# A minibinder for an archaeal oxidoreductase subunit

The starting design is a 63-residue minibinder that lays one strand along a strand of its target and rests two helices on the neighbouring surface. The target is the common gamma subunit of archaeal pyruvate/ketoisovalerate oxidoreductases. Every structure and outcome here is computed, with nothing measured in a lab.

Target sequence: MEEIRLHGRGGQGVVFYSELIARAALYEGNFARSFPWFGIARRGAPVTAFVVIGEEDKITRSMVYNPKYVVVLDPQLHKVMPEVTRGIREEGIYIQNSTKTPDELLEELELDVKLSIIATIDATEIAMKYMGVPIPNIVMLGALARVTNLITFDSAVKAVKARFPKDAWEDYLKCLKAGYENITVEVLEDGE

Starting binder: MSKLYKHDFKLKDGKVYIGYASSKKKPKYVDLDEFLKEVEKKYPGLDIDEQYDALYEELEKIN

Folding the sequences together gives this model.
């Protein structure tokens, strides 16, 4: 069973991102459950979502307290909401939309455990380049497929194609591919 | 005013189904893409976040 916590702000498509992950997991033959956390929130307000992936009879119905995977769609959220790292598992994996290198970002995080992987990509700039909007979620889906074994790139492509009309595929698939190819990954050793 | 939703996803015959996984009731599954079209028709002009809020509220009503 794989447990993922997602963080971002209203307008960044965090909940939509959680559904794309769930779709891609289904295409891999897994079962998925999501726990989106939002409501009447102003744009820019923090949004949290949870995704659980695994076999149907082994998926929990509870919130993800100790996720192995944390993905943050907003480049500054960790500075005002240190809870983005709260409860991340020892040897956990942290992925963020950021202009900083993984080493630079690591110095800004409040952590009580050691990460195994920290990864960054300027998903906002990539989204602006190919889609003309600063919405990072498609880029971050490609990044997730690169950094983790939760979903494959091929299943992420299927998820994007299922959700967007054919005339939009070229730009969105460019974003997905850019996320998969351009994510900067730091594998952390013991004592780091 | 925040609300936690619980949603199960199933794949059947190439289609993705979604169900609101509340409490002890077995969720009633609907075709996610078709239900999204119904929500968009009922509430046109929503941005992506608003569309998902409406989707989840409508899904809860049928469970």
């Amino acid at each position: 069973m794989e447990e993922i916590r997602l963080h971002g702000r209203g307008g960044q498509g965090v909940v939509f991102y959680s559904e794309l992950i769930a779709r891609a997991a289904l295409y891999e033959g897994n079962f998925a459950r999501s726990f989106p956390w939002f409501g009447i929130a102003r744009r820019g307000a923090p949004v949290t979502a949870f995704v659980v992936i695994g076999e149907e009879d082994k998926i929990t119905r509870s919130m993800v307290y100790n996720p192995k995977y944390v993905v943050v769609l907003d480049p500054q959220l960790h500075k005002v909401m240190p809870e983005v790292t709260r409860g991340i598992r020892e040897e956990g994996i942290y992925i963020q939309n950021s202009t900083k290198t993984p080493d630079e970002l690591l110095e800004e995080l409040e952590l009580d455990v050691k990460l195994s992987i920290i990864a960054t990509i300027d998903a906002t700039e990539i989204a602006m380049k190919y889609m003309g909007v600063p919405i990072p979620n498609i880029v971050m889906l490609g990044a997730l497929a690169r950094v983790t074994n939760l979903i494959t790139f091929d299943s992420a492509v299927k998820a994007v194609k299922a959700r967007f009309p054919k005339d939009a595929w070229e730009d969105y698939l460019k974003c997905l591919k850019a996320g998969y190819e351009n994510i900067t990954v730091e594998v952390l050793e013991d004592g780091e | 005013m925040s609300k936690l939703y619980k949603h199960d996803f199933k794949l059947k015959d190439g289609k993705v189904y979604i169900g609101y996984a509340s409490s002890k009731k077995k969720p009633k599954y609907v075709d996610l893409d078709e239900f999204l079209k119904e929500v968009e028709k009922k509430y046109p002009g929503l941005d992506i976040d608003e569309q998902y809020d409406a989707l989840y509220e409508e899904l809860e009503k049928i469970n």

The binder's K3, Y5, H7 and F9 form backbone hydrogen bonds with target F38, P36, S34 and A32, respectively. Its first helix reaches target E19 and R23, and its second covers target V15, F16 and F38. Each trial applies its swaps to the current lead, the best design so far. Residues belong to the binder unless marked as the target's.

## Trial 1: M1F + Y52E

Is M1F + Y52E predicted to help or harm the complex? Neither, so the starting design stays. Y52 lies against target V15, F16 and E19 and hydrogen-bonds to target E19 and R163. E52 gives up those bonds but bonds to the backbone of target V15 and F16, which may compensate. At the chain's tip, M1 rests on target I40, whereas F1 only grazes target G39.

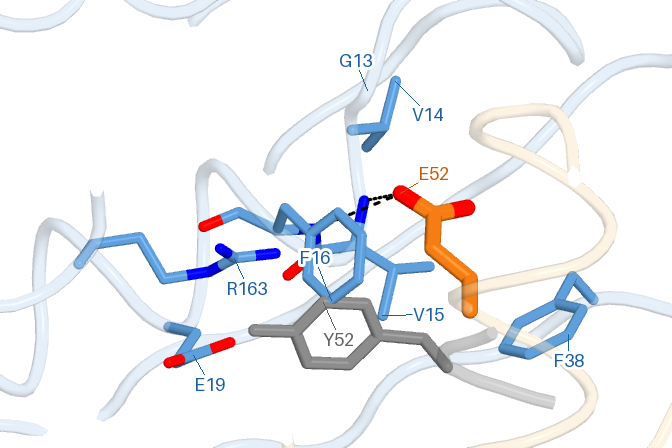
Y52E near target V15, F16, E19 and R163, with the old side chain gray, the new one orange and target residues blue. These views use one predicted model apiece and draw its polar contacts as dashes; the description keeps to bonds found in a majority of the models.

## Trial 2: H7V + D53R

Is H7V + D53R predicted to improve on the current lead? Yes, and both swaps carry forward. V7 keeps the backbone bond to target S34 and adds packing against it; valine's branched shape generally suits strands. In the second helix, R53 touches target F38 as D53 does, but the longer residue also hydrogen-bonds to the backbone of target G39. Either swap could supply the gain.

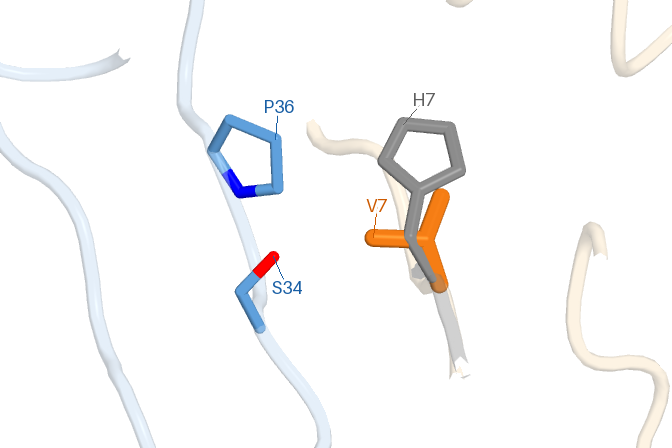
H7V beside target S34 and P36.

## Trial 3: M1L + D33E

Does M1L + D33E outperform the current lead in predicted binding? No, it is on par, and the lead stands. Both methionine and leucine at position 1 merely brush the target loop around G39. In the first helix, E33 preserves the salt bridge D33 makes with target R23, suggesting that either acid can serve.

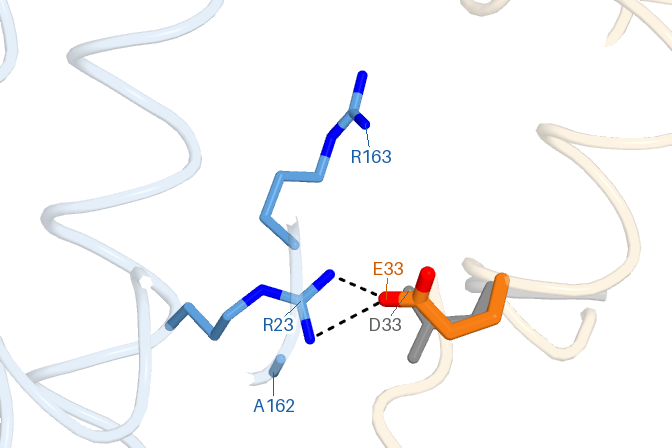
D33E with target R23, A162 and R163.

## Trial 4: L4I + R53Y

What would you expect from L4I + R53Y? Expect much weaker binding; the pair is dropped. In the current lead, L4 nestles against target F35, W37 and F50, while R53 bonds to the backbone of target G39. The variant cannot be placed reliably, so its contacts are unknown. Isoleucine's different branching or the loss of arginine's flexible reach could be responsible.

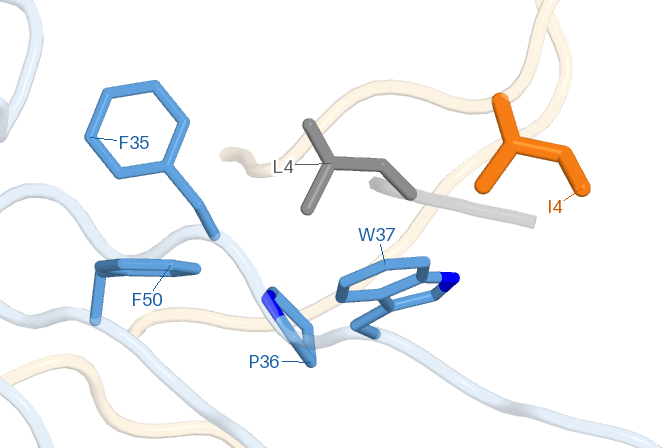
L4I near target F35, W37 and F50, with the variant overlaid on the earlier design's pose.

## Trial 5: S2T + F9R

Does S2T + F9R help or harm the modelled complex? It is roughly neutral and is not kept. F9, on the pairing strand, lies against target E19, A22, L26 and A32. R9 retains the packing on target A22 and L26 and the backbone bond, adding a salt bridge to target E19 and a hydrogen bond to target S34. These polar links may make up for the missing ring. T2 settles on target G39, which S2 only skims.

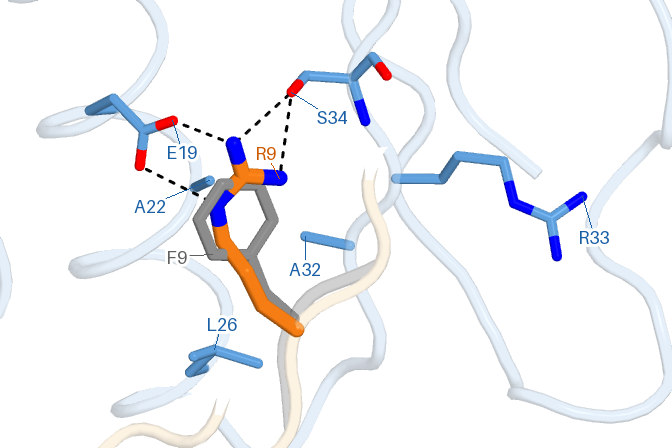
F9R among target E19, A22, L26, A32 and S34.

## Trial 6: Y52Q + Y56Q

Is Y52Q + Y56Q a predicted improvement? No, it is a large step backward and is discarded. In the second helix, Q52 still touches target V15 and F16 but loses tyrosine's bonds to target E19 and R163. Q56 keeps target F38 but lets go of target V15 and P36. The strand's K3 also loses its backbone bond. Since Y52E is tolerated in trial 1, the likelier cause is losing the ring at 56, or both rings together.

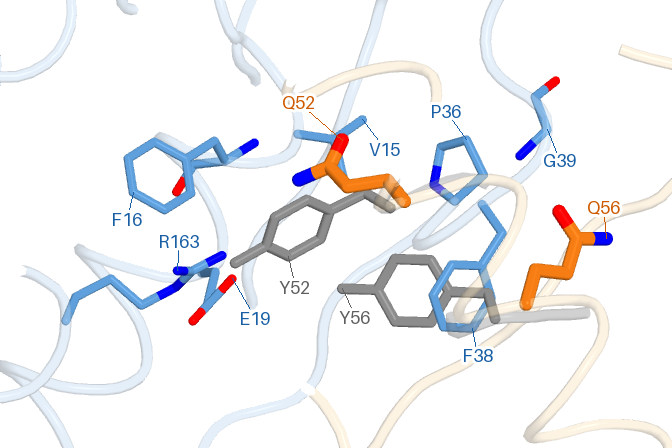
Y52Q + Y56Q facing target V15, F16, E19, P36, F38 and R163.

## Trial 7: L4F + V7E

Does L4F + V7E beat the current lead in predicted binding? No, it underperforms and is set aside. F4 keeps leucine's contacts with target W37 and F50 but trades target F35 for M63. E7 holds the backbone bond to target S34 without valine's packing. A poorly fitting ring or a charge less suited to the strand might explain the decline.

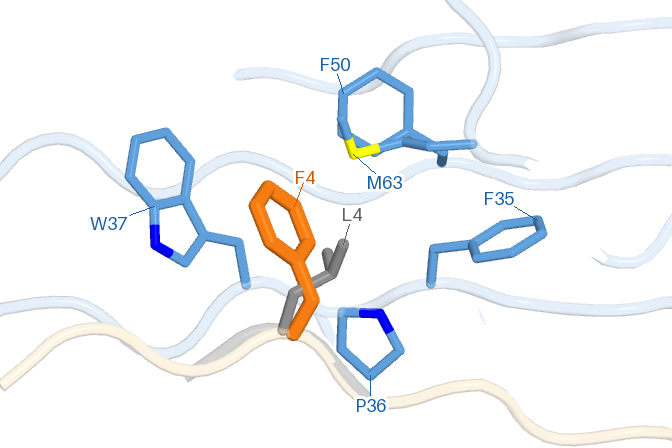
L4F among target F35, W37, F50 and M63.

## Trial 8: K6G + Q51L

What should happen with K6G + Q51L? Expect stronger binding; both swaps join the current lead. The strand's K6 touches target R33 and F35, placing two positive charges close together. G6 has little contact with the target, but plausibly relieves that repulsion. In the second helix, Q51 has no lasting contact and L51 just brushes target R163. Leucine may also favor the helix, so the credit remains unresolved.

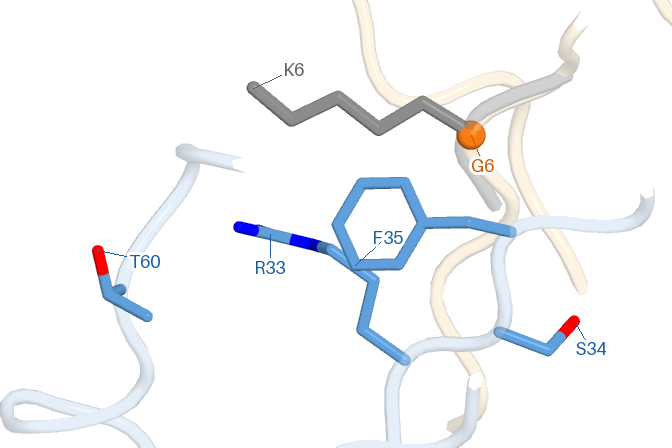
K6G beside target R33, S34 and F35.

## Trial 9: Y56F + E57D

Is Y56F + E57D predicted to be helpful or harmful? Neither, and the current lead is unchanged. F56 covers target V15, P36 and F38 just as tyrosine does, suggesting that this nonpolar patch has little use for the hydroxyl. Neither acid at position 57 makes steady contact with the target.

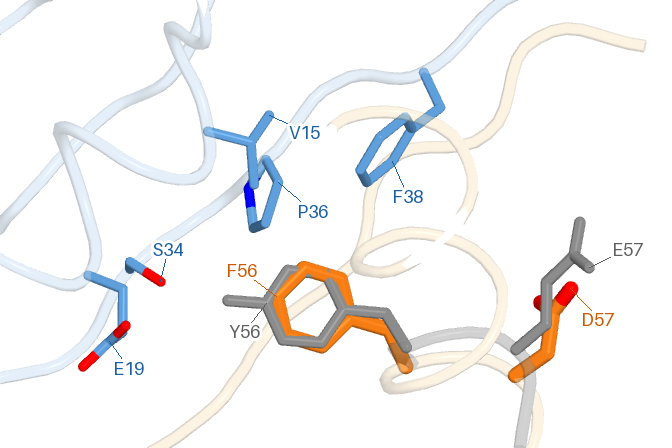
Y56F + E57D, shown with target V15, P36 and F38.

## Trial 10: L4W + V7L

Is L4W + V7L predicted to advance on the current lead? No, it is a step backward and is left behind. L4 sits against target F35, W37 and M63, while W4 finds no stable contact, perhaps because it is too bulky. L7 keeps valine's backbone bond to target S34 and adds contact with target P36. The lost packing at position 4 is a plausible cause, though V7L may contribute.

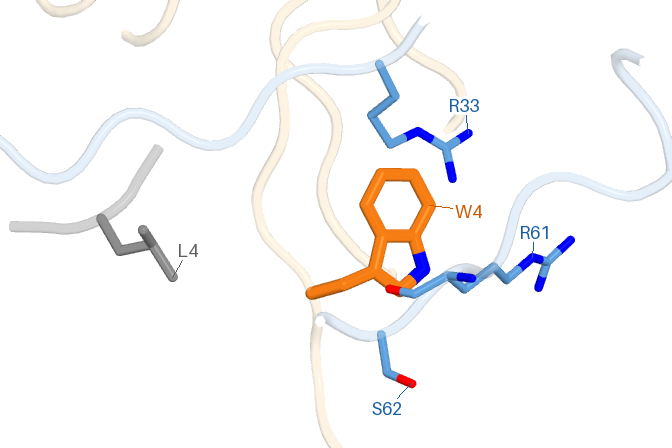
L4W near target R33, R61 and S62, with the old binder overlaid on the new pose.

## Trial 11: K26P + Y56F

Does K26P + Y56F outperform the current lead in predicted binding? No, the two are about level, so neither swap is kept. Position 26 lies in a loop and stays clear of the target as lysine or proline. F56 again reproduces tyrosine's packing on target V15, P36 and F38, supporting the idea that either ring fits.

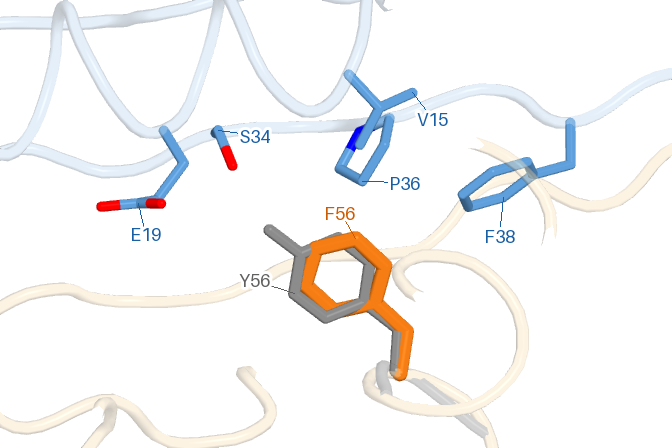
Y56F against target V15, P36 and F38.

## Trial 12: Y5W + V7L

What would you expect from Y5W + V7L? Weaker binding is predicted, and the current lead stays. Y5 bonds to the backbone of target P36 and packs against target P36 and F38. W5 loses the bond and only skims those residues. K3 also loses its backbone bond, although L7 retains valine's bond to target S34. The larger ring may pry this end of the strand loose, but V7L appears in both this setback and trial 10.

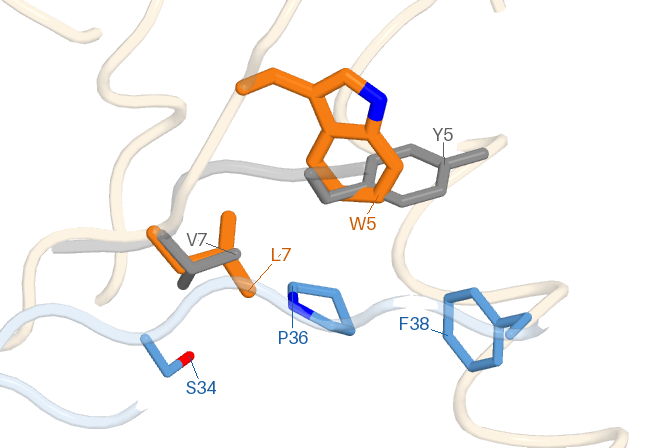
Y5W + V7L along target S34, P36 and F38.

## Trial 13: L11K + D49S

Does L11K + D49S help or harm the modelled complex? It harms it greatly and is dropped. In the current lead, the strand's L11 rests on target L26 and Y27, and the second helix's D49 hydrogen-bonds to the backbone of target G11 and G13. No dependable pose emerges for the variant. Lysine would bring charge to a nonpolar patch, and serine may be too short for the glycine-rich loop; either could be costly.

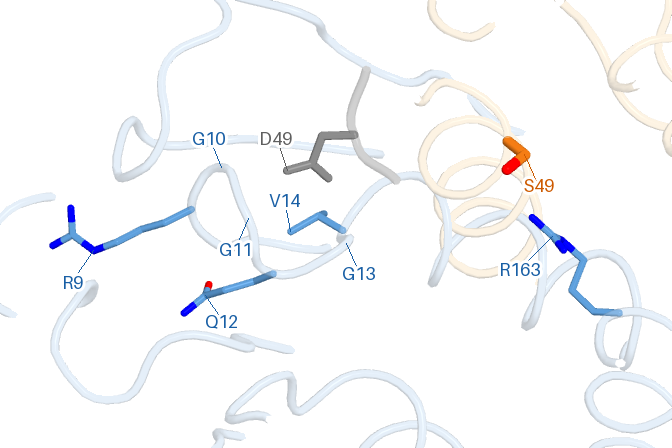
D49S near target G11, Q12 and G13, with the variant overlaid on the earlier design's pose.

## Trial 14: F9L + R53V

Is F9L + R53V a predicted improvement? No, it falls behind and is not adopted. L9 keeps the backbone bond and touches target A22 and L26, but loses phenylalanine's packing on target E19 and A32, with none of the polar links arginine supplies in trial 5. V53 touches target F38 and R42 but lacks the bond to target G39. Both losses could matter.

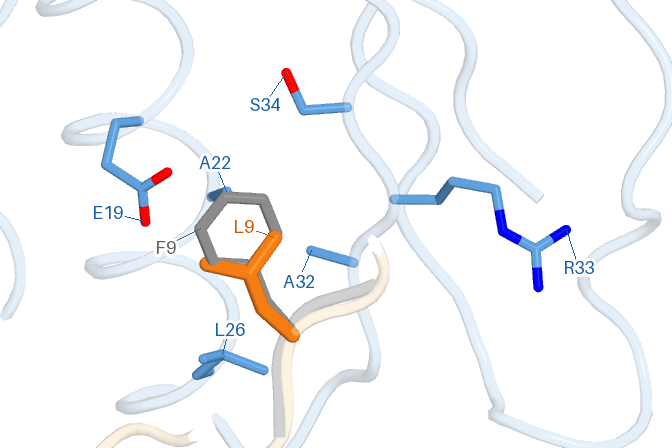
F9L among target E19, A22, L26 and A32.

## Trial 15: L36M + I48L

Does L36M + I48L surpass the current lead in predicted binding? No, it is on par, and the lead remains. In the second helix, L48 meets target F16 as isoleucine does. In the first, L36 leans on target R163, while M36 only grazes it and target E19. Both sites seem to tolerate a similar nonpolar side chain.

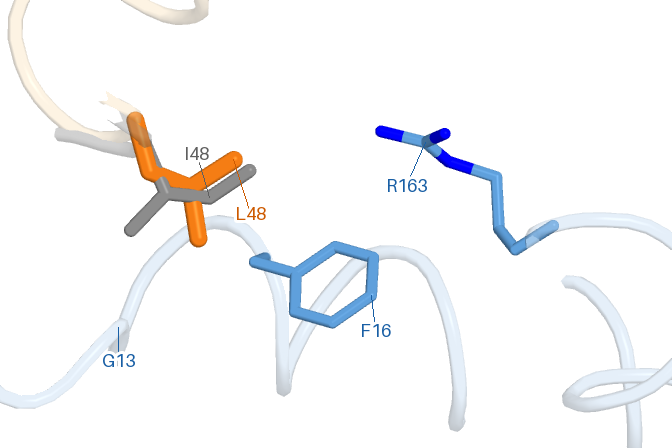
I48L with target G13, F16 and R163.

## Trial 16: D33E + R53V

What should happen with D33E + R53V? Expect weaker binding; the pair is not kept. E33 maintains the salt bridge to target R23. V53 keeps target F38 but again loses arginine's bond to the backbone of target G39. Because D33E is tolerated in trial 3, albeit in an earlier lead, R53V is the likelier cause.

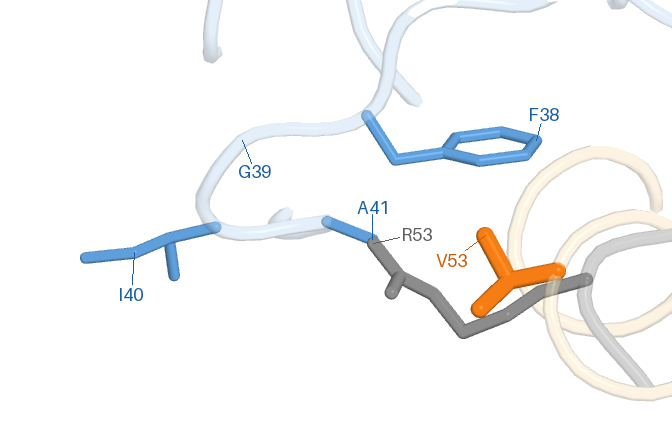
R53V beside target F38, G39, I40 and A41.

## The resulting design

The best design comes from trial 8 and carries K6G + H7V + Q51L + D53R. It is predicted to be far better than the start, with a confidently modelled interface.

Final binder: MSKLYGVDFKLKDGKVYIGYASSKKKPKYVDLDEFLKEVEKKYPGLDIDELYRALYEELEKIN

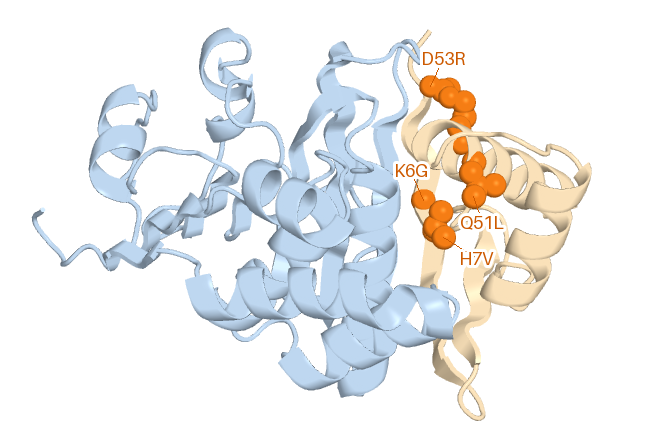
The whole final complex, with the target pale blue, the binder pale orange and side chains that differ from the start as orange spheres.

## What this target wants

The predictions favor a strand paired through binder positions 3, 5, 7 and 9 with the target's stretch from A32 to F38. They favor leucine at 4 against target F35 and W37, tyrosine at 5, valine at 7, phenylalanine or arginine at 9, and a nonpolar residue at 11 against target L26 and Y27.

On the helices, they favor an acid at 33 for target R23, isoleucine or leucine at 48 for target F16, aspartate at 49 for the target's glycine-rich loop, and arginine at 53 to reach target G39. Tyrosine or glutamate serves at 52, and tyrosine or phenylalanine at 56.

They argue against larger rings at 4 or 5, positive charge at 6 beside target R33, valine at 53, and glutamine replacing both helical tyrosines. Because every trial pairs two swaps, these single-position preferences remain inferences.